# Shaping a minibinder against an ABC transporter ATP-binding protein

The target, an ABC transporter ATP-binding protein from Lactobacillales, presents a site where aromatic and aliphatic side chains lie among charged groups and exposed backbone. A binder has to cover the nonpolar surface without stranding polar groups away from water.

Target sequence: MTIQVKGLRKKYFNKEAVKGVDFTIEPESIIGLLGRNGAGKSTVLNMIARRIEKTSGDITLDGVDLHKTPRAMHQVYLSSTENWFPKEYKFKDLLSIYKKTYPEFDSEFAEELIKVFGVNVKERFSKASTGYQSIMKIILALCNPSEYIFMDEPVLGLDANHRHIFNKKLLEAYARNPRTFVIATHLIEEVASFLEKVIVIKDGVVTEEVMVEEVLGKGYVVSGATSLVQEFVADKNVQETEQIGNITRAVVIGKKGEIPQGLDFSPLTLQDYFISITRKENE

Starting binder, a 63-residue minibinder: MSLEDMEQYVKEFPELTLQDLFFIFGLAQKEIKKEGKKYSPEEEKELFEKFIKEFLERWGLNN

Predicted starting complex, target first:
Amino acid sequence: MTIQVKGLRKKYFNKEAVKGVDFTIEPESIIGLLGRNGAGKSTVLNMIARRIEKTSGDITLDGVDLHKTPRAMHQVYLSSTENWFPKEYKFKDLLSIYKKTYPEFDSEFAEELIKVFGVNVKERFSKASTGYQSIMKIILALCNPSEYIFMDEPVLGLDANHRHIFNKKLLEAYARNPRTFVIATHLIEEVASFLEKVIVIKDGVVTEEVMVEEVLGKGYVVSGATSLVQEFVADKNVQETEQIGNITRAVVIGKKGEIPQGLDFSPLTLQDYFISITRKENE
Amino acid sequence: MSLEDMEQYVKEFPELTLQDLFFIFGLAQKEIKKEGKKYSPEEEKELFEKFIKEFLERWGLNN
């Protein structure tokens, strides 16, 4: 089963937040939705989850309208940055409701995650810090049996140790029950190592939709003496340069041609590629 | 959406998800505050538990 988004738009009064985006969400995949805050990530996710009404375009599951197909929305779970839980609910109350409403909710994994993250299940959700709320939402999402798990900024407010735990437990959740996880984030470095596909959104537009494996073929990194690198890349699509002393490192998009003497080439990394894209957005 | 509207909505739309209920209840709470009405935290919890009970009964029949 595949979710397809075609020509999806959202217009608010005098601002078009999503400007006709197209992309595909494959089954049993870990997918990154990358972009800066305000780029349209949350707006797209909220339209998929029917929290806000699209202005135009189509969201389909296997070619049938996702929102008009009986029971299809039971296959979609959104862990939002906005929290709609009742004010007085403790985490244990949320767990109880989830177990009752999702028959295949992974209670064993939830108990493990509670221990690993050190969660007090008697803590009221509304009174918890941003980071603690993020942990509670992570547990609910990773243990949820829905075929499509959308997580909007799931590591917001977490320290480095908890972000590491999240990454490990996301992979474990996938191994326990292969499903699609879509991670919306502006922190590419935190998620890059395990993504299968990346969708980049910038100013309401999808600018990239690429399988991670294909990124390695889109460019390369060249390094060496500054004068030699500058000469080599003078007619190339250079995305980023870094100079330390007489050595320059350049990220180049395009096919690697003949290898000149005195220069070192290395494969393009996901981090290099997506950092270069975000720097151009700032200019 | 009022609390009375929410109760009717839950009864009429069997394809609602748990997250739909959380969202709809949240919208109803915002409207209550906007209108200056006050429910105690316990009253709000009791109302939501009623809707959850109705949802679970319908979900069990339709599943």
């Amino acid at each position: 089963m595949t979710i397809q988004v075609k020509g999806l738009r959202k217009k608010y009064f005098n601002k078009e937040a999503v400007k006709g985006v197209d992309f595909t969400i494959e089954p049993e995949s870990i997918i990154g939705l990358l972009g800066r805050n305000g780029a349209g990530k949350s707006t797209v996710l909220n339209m998929i989850a029917r929290r806000i009404e699209k202005t135009s375009g189509d969201i389909t599951l296997d070619g049938v309208d996702l929102h008009k197909t009986p029971r299809a929305m039971h296959q979609v779970y959104l862990s939002s940055t906005e929290n709609w839980f009742p004010k007085e609910y403790k985490f244990k109350d949320l767990l109880s409701i989830y177990k009752k409403t999702y028959p295949e909710f992974d209670s064993e994994f939830a108990e493990e995650l509670i221990k690993v993250f050190g969660v007090n299940v008697k803590e009221r959700f509304s009174k918890a810090s941003t980071g603690y709320q993020s942990i509670m939402k992570i547990i609910l999402a990773l243990c949820n049996p829905s075929e499509y798990i959308f997580m909007d900024e799931p590591v917001l407010g977490l320290d480095a140790n908890h972000r590491h735990i999240f990454n490990k437990k996301l992979l474990e959740a996938y191994a326990r029950n292969p499903r699609t996880f879509v991670i919306a984030t502006h922190l590419i470095e935190e998620v890059a190592s395990f993504l299968e596909k990346v969708i980049v959104i910038k100013d309401g537009v999808v600018t990239e939709e690429v399988m991670v494996e294909e990124v390695l073929g889109k460019g390369y990194v060249v390094s060496g003496a500054t004068s030699l690198v500058q000469e080599f890349v003078a007619d190339k699509n250079v995305q980023e340069t870094e100079q330390i002393g007489n050595i320059t490192r350049a990220v180049v998009i395009g096919k690697k041609g003949e290898i000149p003497q005195g220069l070192d080439f290395s494969p393009l990394t996901l981090q290099d590629y997506f950092i270069s894209i975000t720097r151009k957005e700032n200019e | 959406m009022s609390l009375e509207d929410m109760e009717q909505y839950v009864k009429e739309f069997p394809e609602l998800t748990l997250q739909d209920l959380f969202f709809i209840f949240g919208l109803a709470q915002k409207e209550i505050k906007k209108e200056g009405k006050k429910y105690s935290p316990e009253e709000e919890k009791e109302l939501f538990e009623k809707f959850i009970k109705e949802f679970l009964e319908r979900w069990g029949l339709n599943n």

All structures and binding changes here come from computational prediction, not from experiment. Each variant mutates the binder and is compared with the parent sequence, the best design up to that point.

## 1. E31Q

Glu31, in the binder's second helix, has no lasting contact with the target. Removing its charge is predicted to be neutral, and the parent sequence is kept. Gln31 also stays clear of the target, which probably explains the indifference, although a backbone hydrogen bond appears between binder Glu15 and target His74.

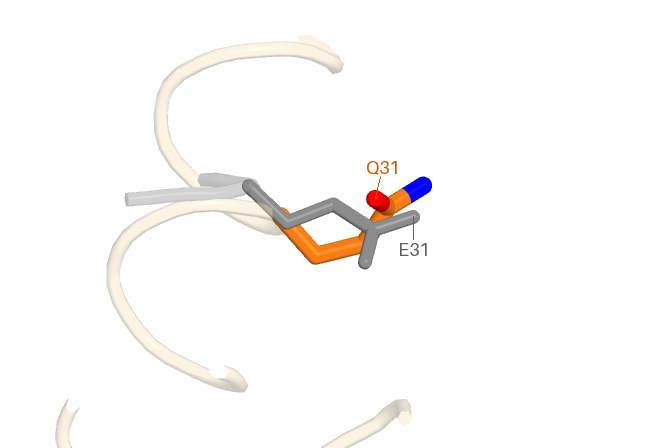
Close-up of E31Q, with the old side chain gray and the new one orange; target residues, blue in these close-ups, are too distant to appear here. In every panel, a dashed line is a polar contact in that particular model; the text counts only contacts that most of the models share.

## 2. Q29M/E31Q

The same mutation is joined by a change at Gln29, another helix 2 residue without a steady target partner. The pair is predicted to bind better and becomes the parent sequence.

Neither new side chain engages the target, though binder Leu16 gains a backbone hydrogen bond to target His74. Since E31Q alone makes little difference, Met29 is the likely contributor, at least alongside Gln31. Its own contacts offer no explanation.

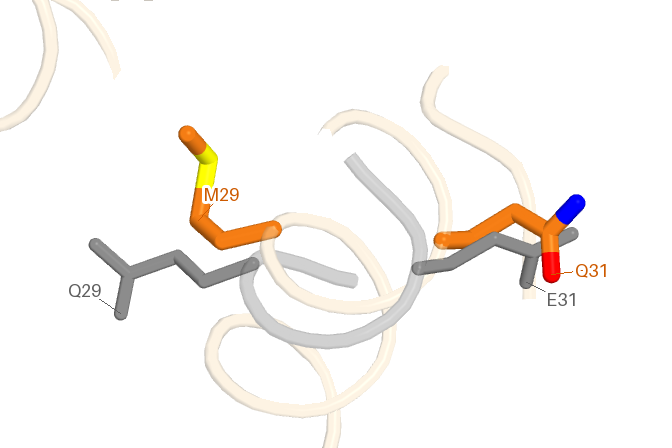
Close-up of Q29M/E31Q, with no target residue near enough to draw.

## 3. T17N/Q19D

Binder Thr17, in the loop before helix 2, rests against target Met73 and His74. Binder Gln19 lies against target Tyr77 and forms backbone hydrogen bonds with target Arg51 and Leu78. Changing both is predicted to be deleterious, so neither mutation is retained.

Asn17 trades packing for hydrogen bonds to the backbone of target Met73 and Val76. Asp19 keeps Tyr77 and forms a salt bridge with Arg51, but loses the Leu78 bond. The new polar contacts may not repay what is lost, though the two mutations' effects cannot be separated.

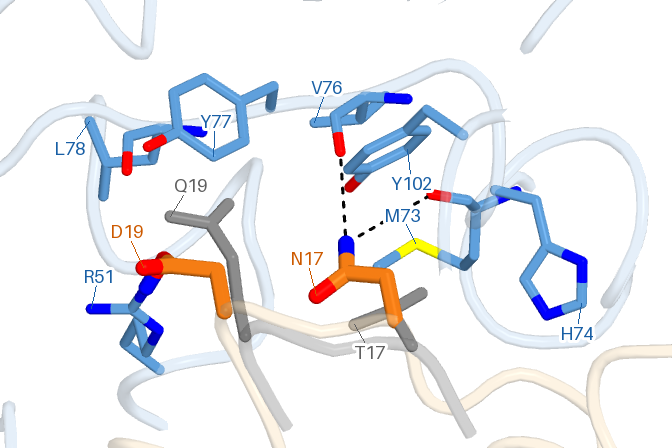
Close-up of T17N/Q19D with target Arg51, Met73, His74, Val76, Tyr77, Leu78 and Tyr102.

## 4. Q19N

Binder Gln19, which contacts target Arg51, Tyr77 and Leu78, is shortened by one methylene while keeping its amide. This is predicted to be beneficial, and Asn19 enters the parent sequence.

Asn19 gives up the Arg51 bond but preserves the Tyr77 contact and the hydrogen bond to the Leu78 backbone. Elsewhere, binder Phe22 reaches target Ile97, and binder Trp59 meets target Tyr102 as binder Leu18 leaves it. The shorter amide may hold the strand with less flexibility to lose. Unlike aspartate, it can still donate a hydrogen bond to a backbone carbonyl.

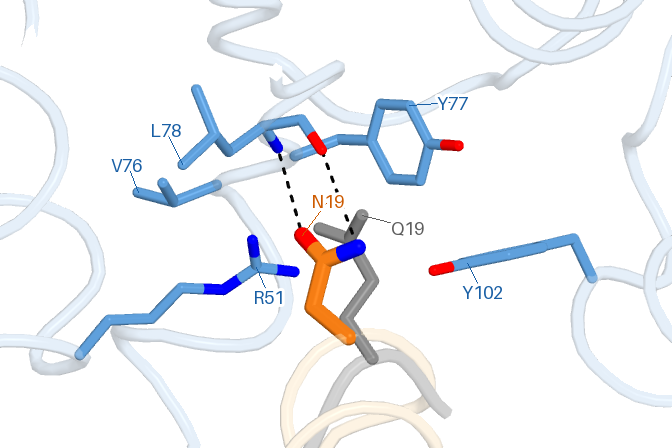
Close-up of Q19N with target Arg51, Val76, Tyr77, Leu78 and Tyr102.

## 5. L18Q/E49N

Binder Leu18, in helix 2, nestles against Ile97, Tyr98 and Thr101 of a target helix. Binder Glu49, in helix 3, hydrogen-bonds to target Tyr89. The double mutant is predicted to bind much worse and is set aside.

Asn49 maintains the Tyr89 bond. Gln18 turns to target His74 and Tyr102, hydrogen-bonding with both, while binder Asn19 loses its bond to target Leu78. Withdrawing a leucine from a largely nonpolar patch is a plausible cause, but L18Q is not tested alone.

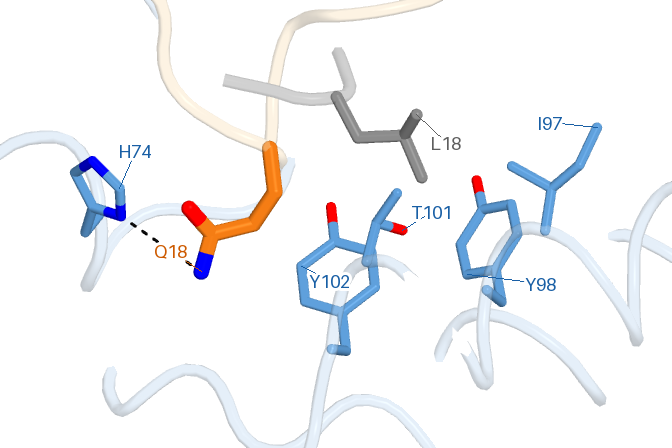
Close-up of L18Q with target His74, Ile97, Tyr98, Thr101 and Tyr102.

## 6. K33Y

Lys33, in binder helix 2, makes no persistent target contact. A tyrosine here is predicted to be deleterious, leaving the parent sequence unchanged. Tyr33 finds no steady partner either, so the interface contacts do not account for the loss.

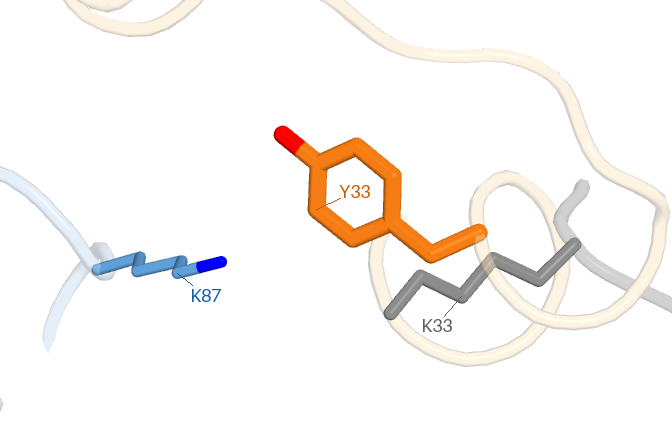
Close-up of K33Y with target Lys87.

## 7. K45M

Binder Lys45, in helix 3, lies along target Glu88 and Tyr89 and forms a salt bridge with target Asp93. Methionine is predicted to be neutral and is not carried forward.

Met45 retains the contacts with Glu88 and Tyr89 but cannot form the salt bridge. That ion pair apparently adds little, as is common where water competes for both charges.

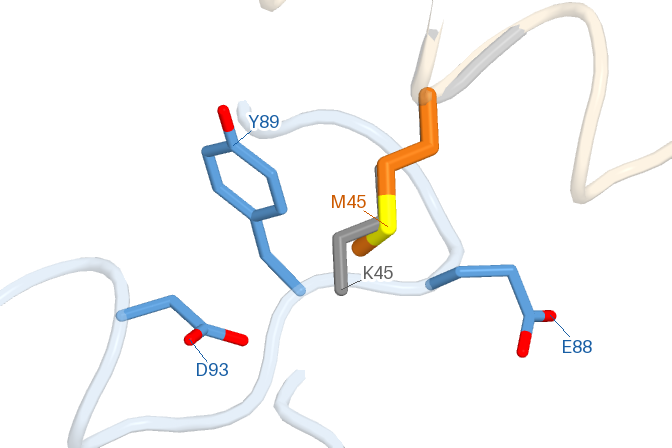
Close-up of K45M with target Glu88, Tyr89 and Asp93.

## 8. L56K

Binder Leu56, also in helix 3, leans on target Lys100 and Thr101. With lysine in its place, the binder is predicted to bind far worse, and the leucine stays.

Lys56 still touches Lys100, now bringing like charges together. It loses Thr101, and binder Trp59 loses its hydrogen bond to that residue's backbone. Repulsion and poorer packing probably both contribute: a target lysine's hydrocarbon stem can suit a nonpolar neighbor even though its tip repels a cation.

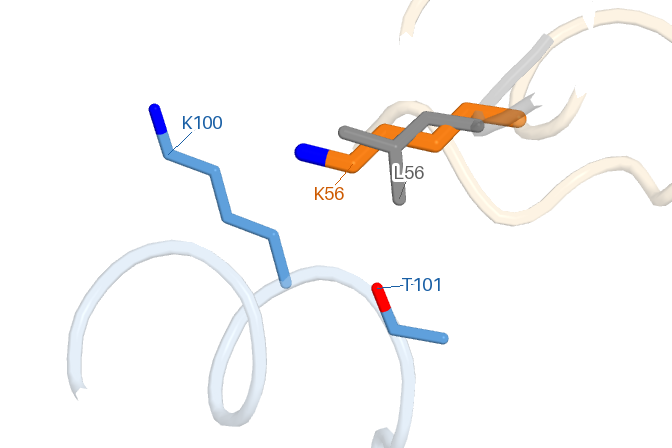
Close-up of L56K with target Lys100 and Thr101.

## 9. T17E

Binder Thr17, seated against target Met73 and His74, is now changed on its own. Glutamate is predicted to be strongly deleterious and is dropped.

Glu17 leaves both partners and only grazes target Tyr102. Nearby, binder Asn19 loses target Tyr77 and gains a hydrogen bond to target Tyr98. Both replacements tried at position 17 forfeit threonine's packing, suggesting that its compact, partly nonpolar shape helps seat this loop.

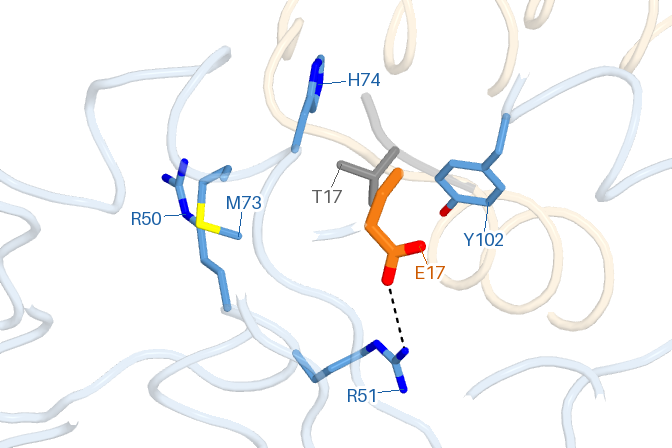
Close-up of T17E with target Arg50, Arg51, Met73, His74 and Tyr102.

## 10. L27M/E49D

Binder Leu27 touches target Trp84 from helix 2, and binder Glu49 hydrogen-bonds to target Tyr89. Together, these conservative mutations are predicted to be neutral, so the parent sequence stands.

Met27 still meets Trp84, and Asp49 still bonds to Tyr89. Each replacement seems able to do its predecessor's job, although small opposing effects could cancel.

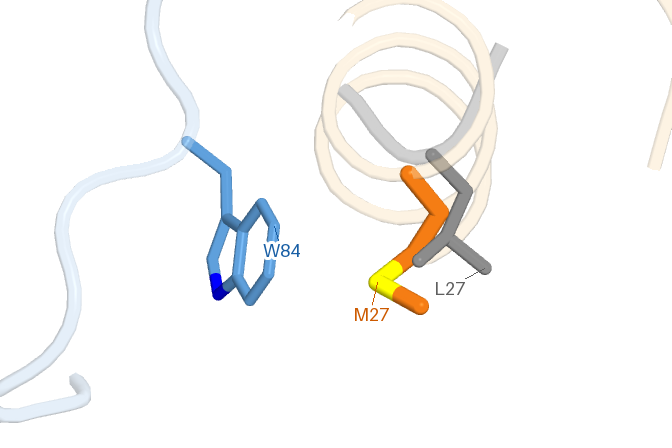
Close-up of L27M with target Trp84.

## 11. F22Y

Binder Phe22, in helix 2, is surrounded by target Trp84, Phe85, Pro86, Leu94 and Ile97. Adding a hydroxyl to its ring is predicted to be severely deleterious, and the mutation is rejected.

The variant cannot be placed on the target with confidence, so its contacts are unknown. The nonpolar pocket may lack either room or a hydrogen-bond partner for the hydroxyl.

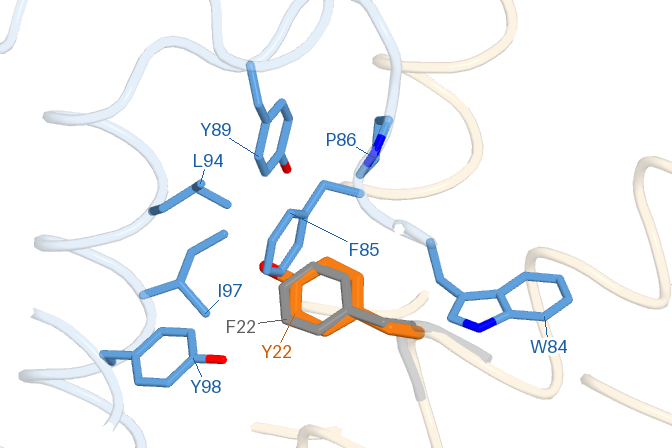
Close-up of F22Y with target Trp84, Phe85, Pro86, Tyr89, Leu94, Ile97 and Tyr98.

## 12. F13D/G26I

Binder Phe13, in the loop after helix 1, lies against target Arg50, while binder Gly26 in helix 2 only brushes target Trp84. This variant is predicted to bind much worse and is not kept.

Asp13 forms a salt bridge with Arg50, and Ile26 presses against Trp84. However, binder Leu27 and Lys30 lose Trp84, and binder Phe22 loses target Ile97. The added bulk may push helix 2 away, or the aromatic ring at position 13 may be missed; the pair cannot distinguish these explanations.

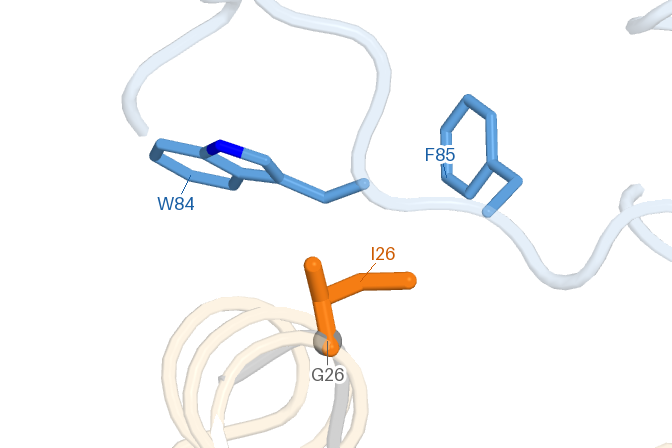
Close-up of G26I with target Trp84 and Phe85.

## 13. W59R

Binder Trp59, late in helix 3, contacts target His74, Thr101 and Tyr102 and hydrogen-bonds to the Thr101 backbone. The arginine variant is predicted to bind far better and becomes the parent sequence.

The binder shifts on the target, and Arg59 hydrogen-bonds to the backbone of target Arg50. The binder's N-terminus joins the interface, with Met1 meeting target Pro86 and Glu88, and Ser2 bonding to target Tyr89. Binder Pro41 and Lys45 lose their packing on target Glu88 and Tyr89, respectively. The gain probably reflects this whole rearrangement more than any single bond.

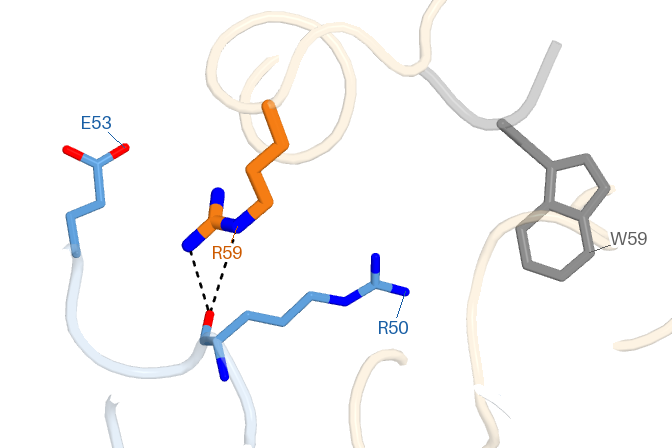
Close-up of W59R, with the old binder laid onto the new pose, showing target Arg50 and Glu53.

## 14. L3D/R59K

Binder Leu3, in helix 1, now sits against target Tyr89, Asp93 and Ile97, while binder Arg59 bonds to the target Arg50 backbone. Replacing both is predicted to be strongly deleterious, and the parent sequence is retained.

The pose moves again. Asp3 has no steady partner, Lys59 bonds to target His74 instead, and the contacts of binder Met1 and Ser2 disappear. A carboxylate probably suits the surface beside Asp93 poorly, and lysine may not reproduce arginine's hydrogen-bond geometry. Either could undo the arrangement.

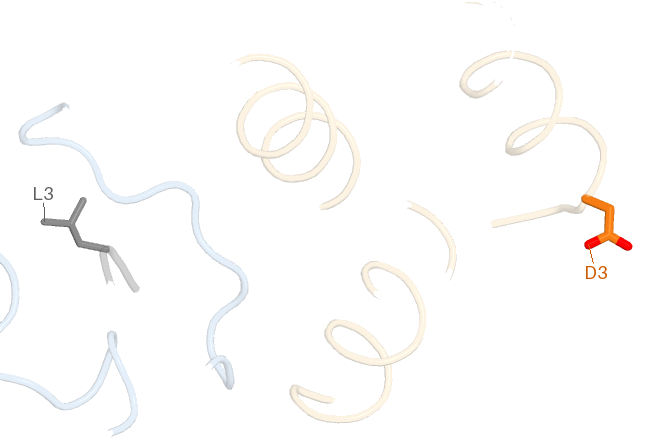
Close-up of L3D, with the old binder laid onto the new pose and no target residue near enough to draw.

## What the target wants from a binder

The best design carries Q19N/Q29M/E31Q/W59R. It has a confidently modelled interface and is predicted to bind far better than the starting binder.

Final sequence: MSLEDMEQYVKEFPELTLNDLFFIFGLAMKQIKKEGKKYSPEEEKELFEKFIKEFLERRGLNN

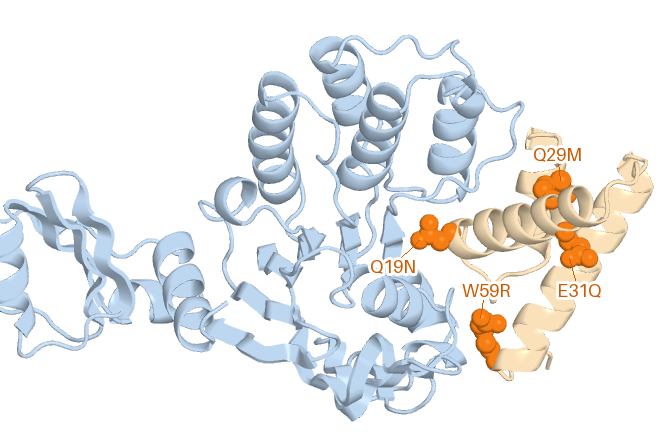
The final complex, with the target pale blue, the binder pale orange and side chains that differ from the start as orange spheres.

The predictions favor a nonpolar center. Binder Phe22 covers target Trp84, Phe85, Pro86 and Tyr89, while binder Leu18 covers target Ile97, Tyr98, Thr101 and Tyr102. Binder Phe23, Leu27 and Lys30 flank target Trp84, and binder Leu3 extends the packing to target Tyr89 and Ile97. The evidence for individual side chains is clearest at Phe22, since Leu3 and Leu18 are mutated only in pairs.

Around that center, they favor a compact threonine at binder position 17 against target Met73 and His74, a short amide at 19 for the target Leu78 backbone, and arginine at 59 with its accompanying pose. Met29 appears helpful for reasons the contacts leave open.

They disfavor a hydroxyl on the ring at binder position 22, glutamate at 17, tyrosine at 33 and, in the earlier pose, lysine at 56 beside target Lys100. Bulk at 26 and polar groups at 3 or 18 are also suspect. Variants that gain salt bridges or hydrogen bonds while giving up established packing are generally predicted to bind worse.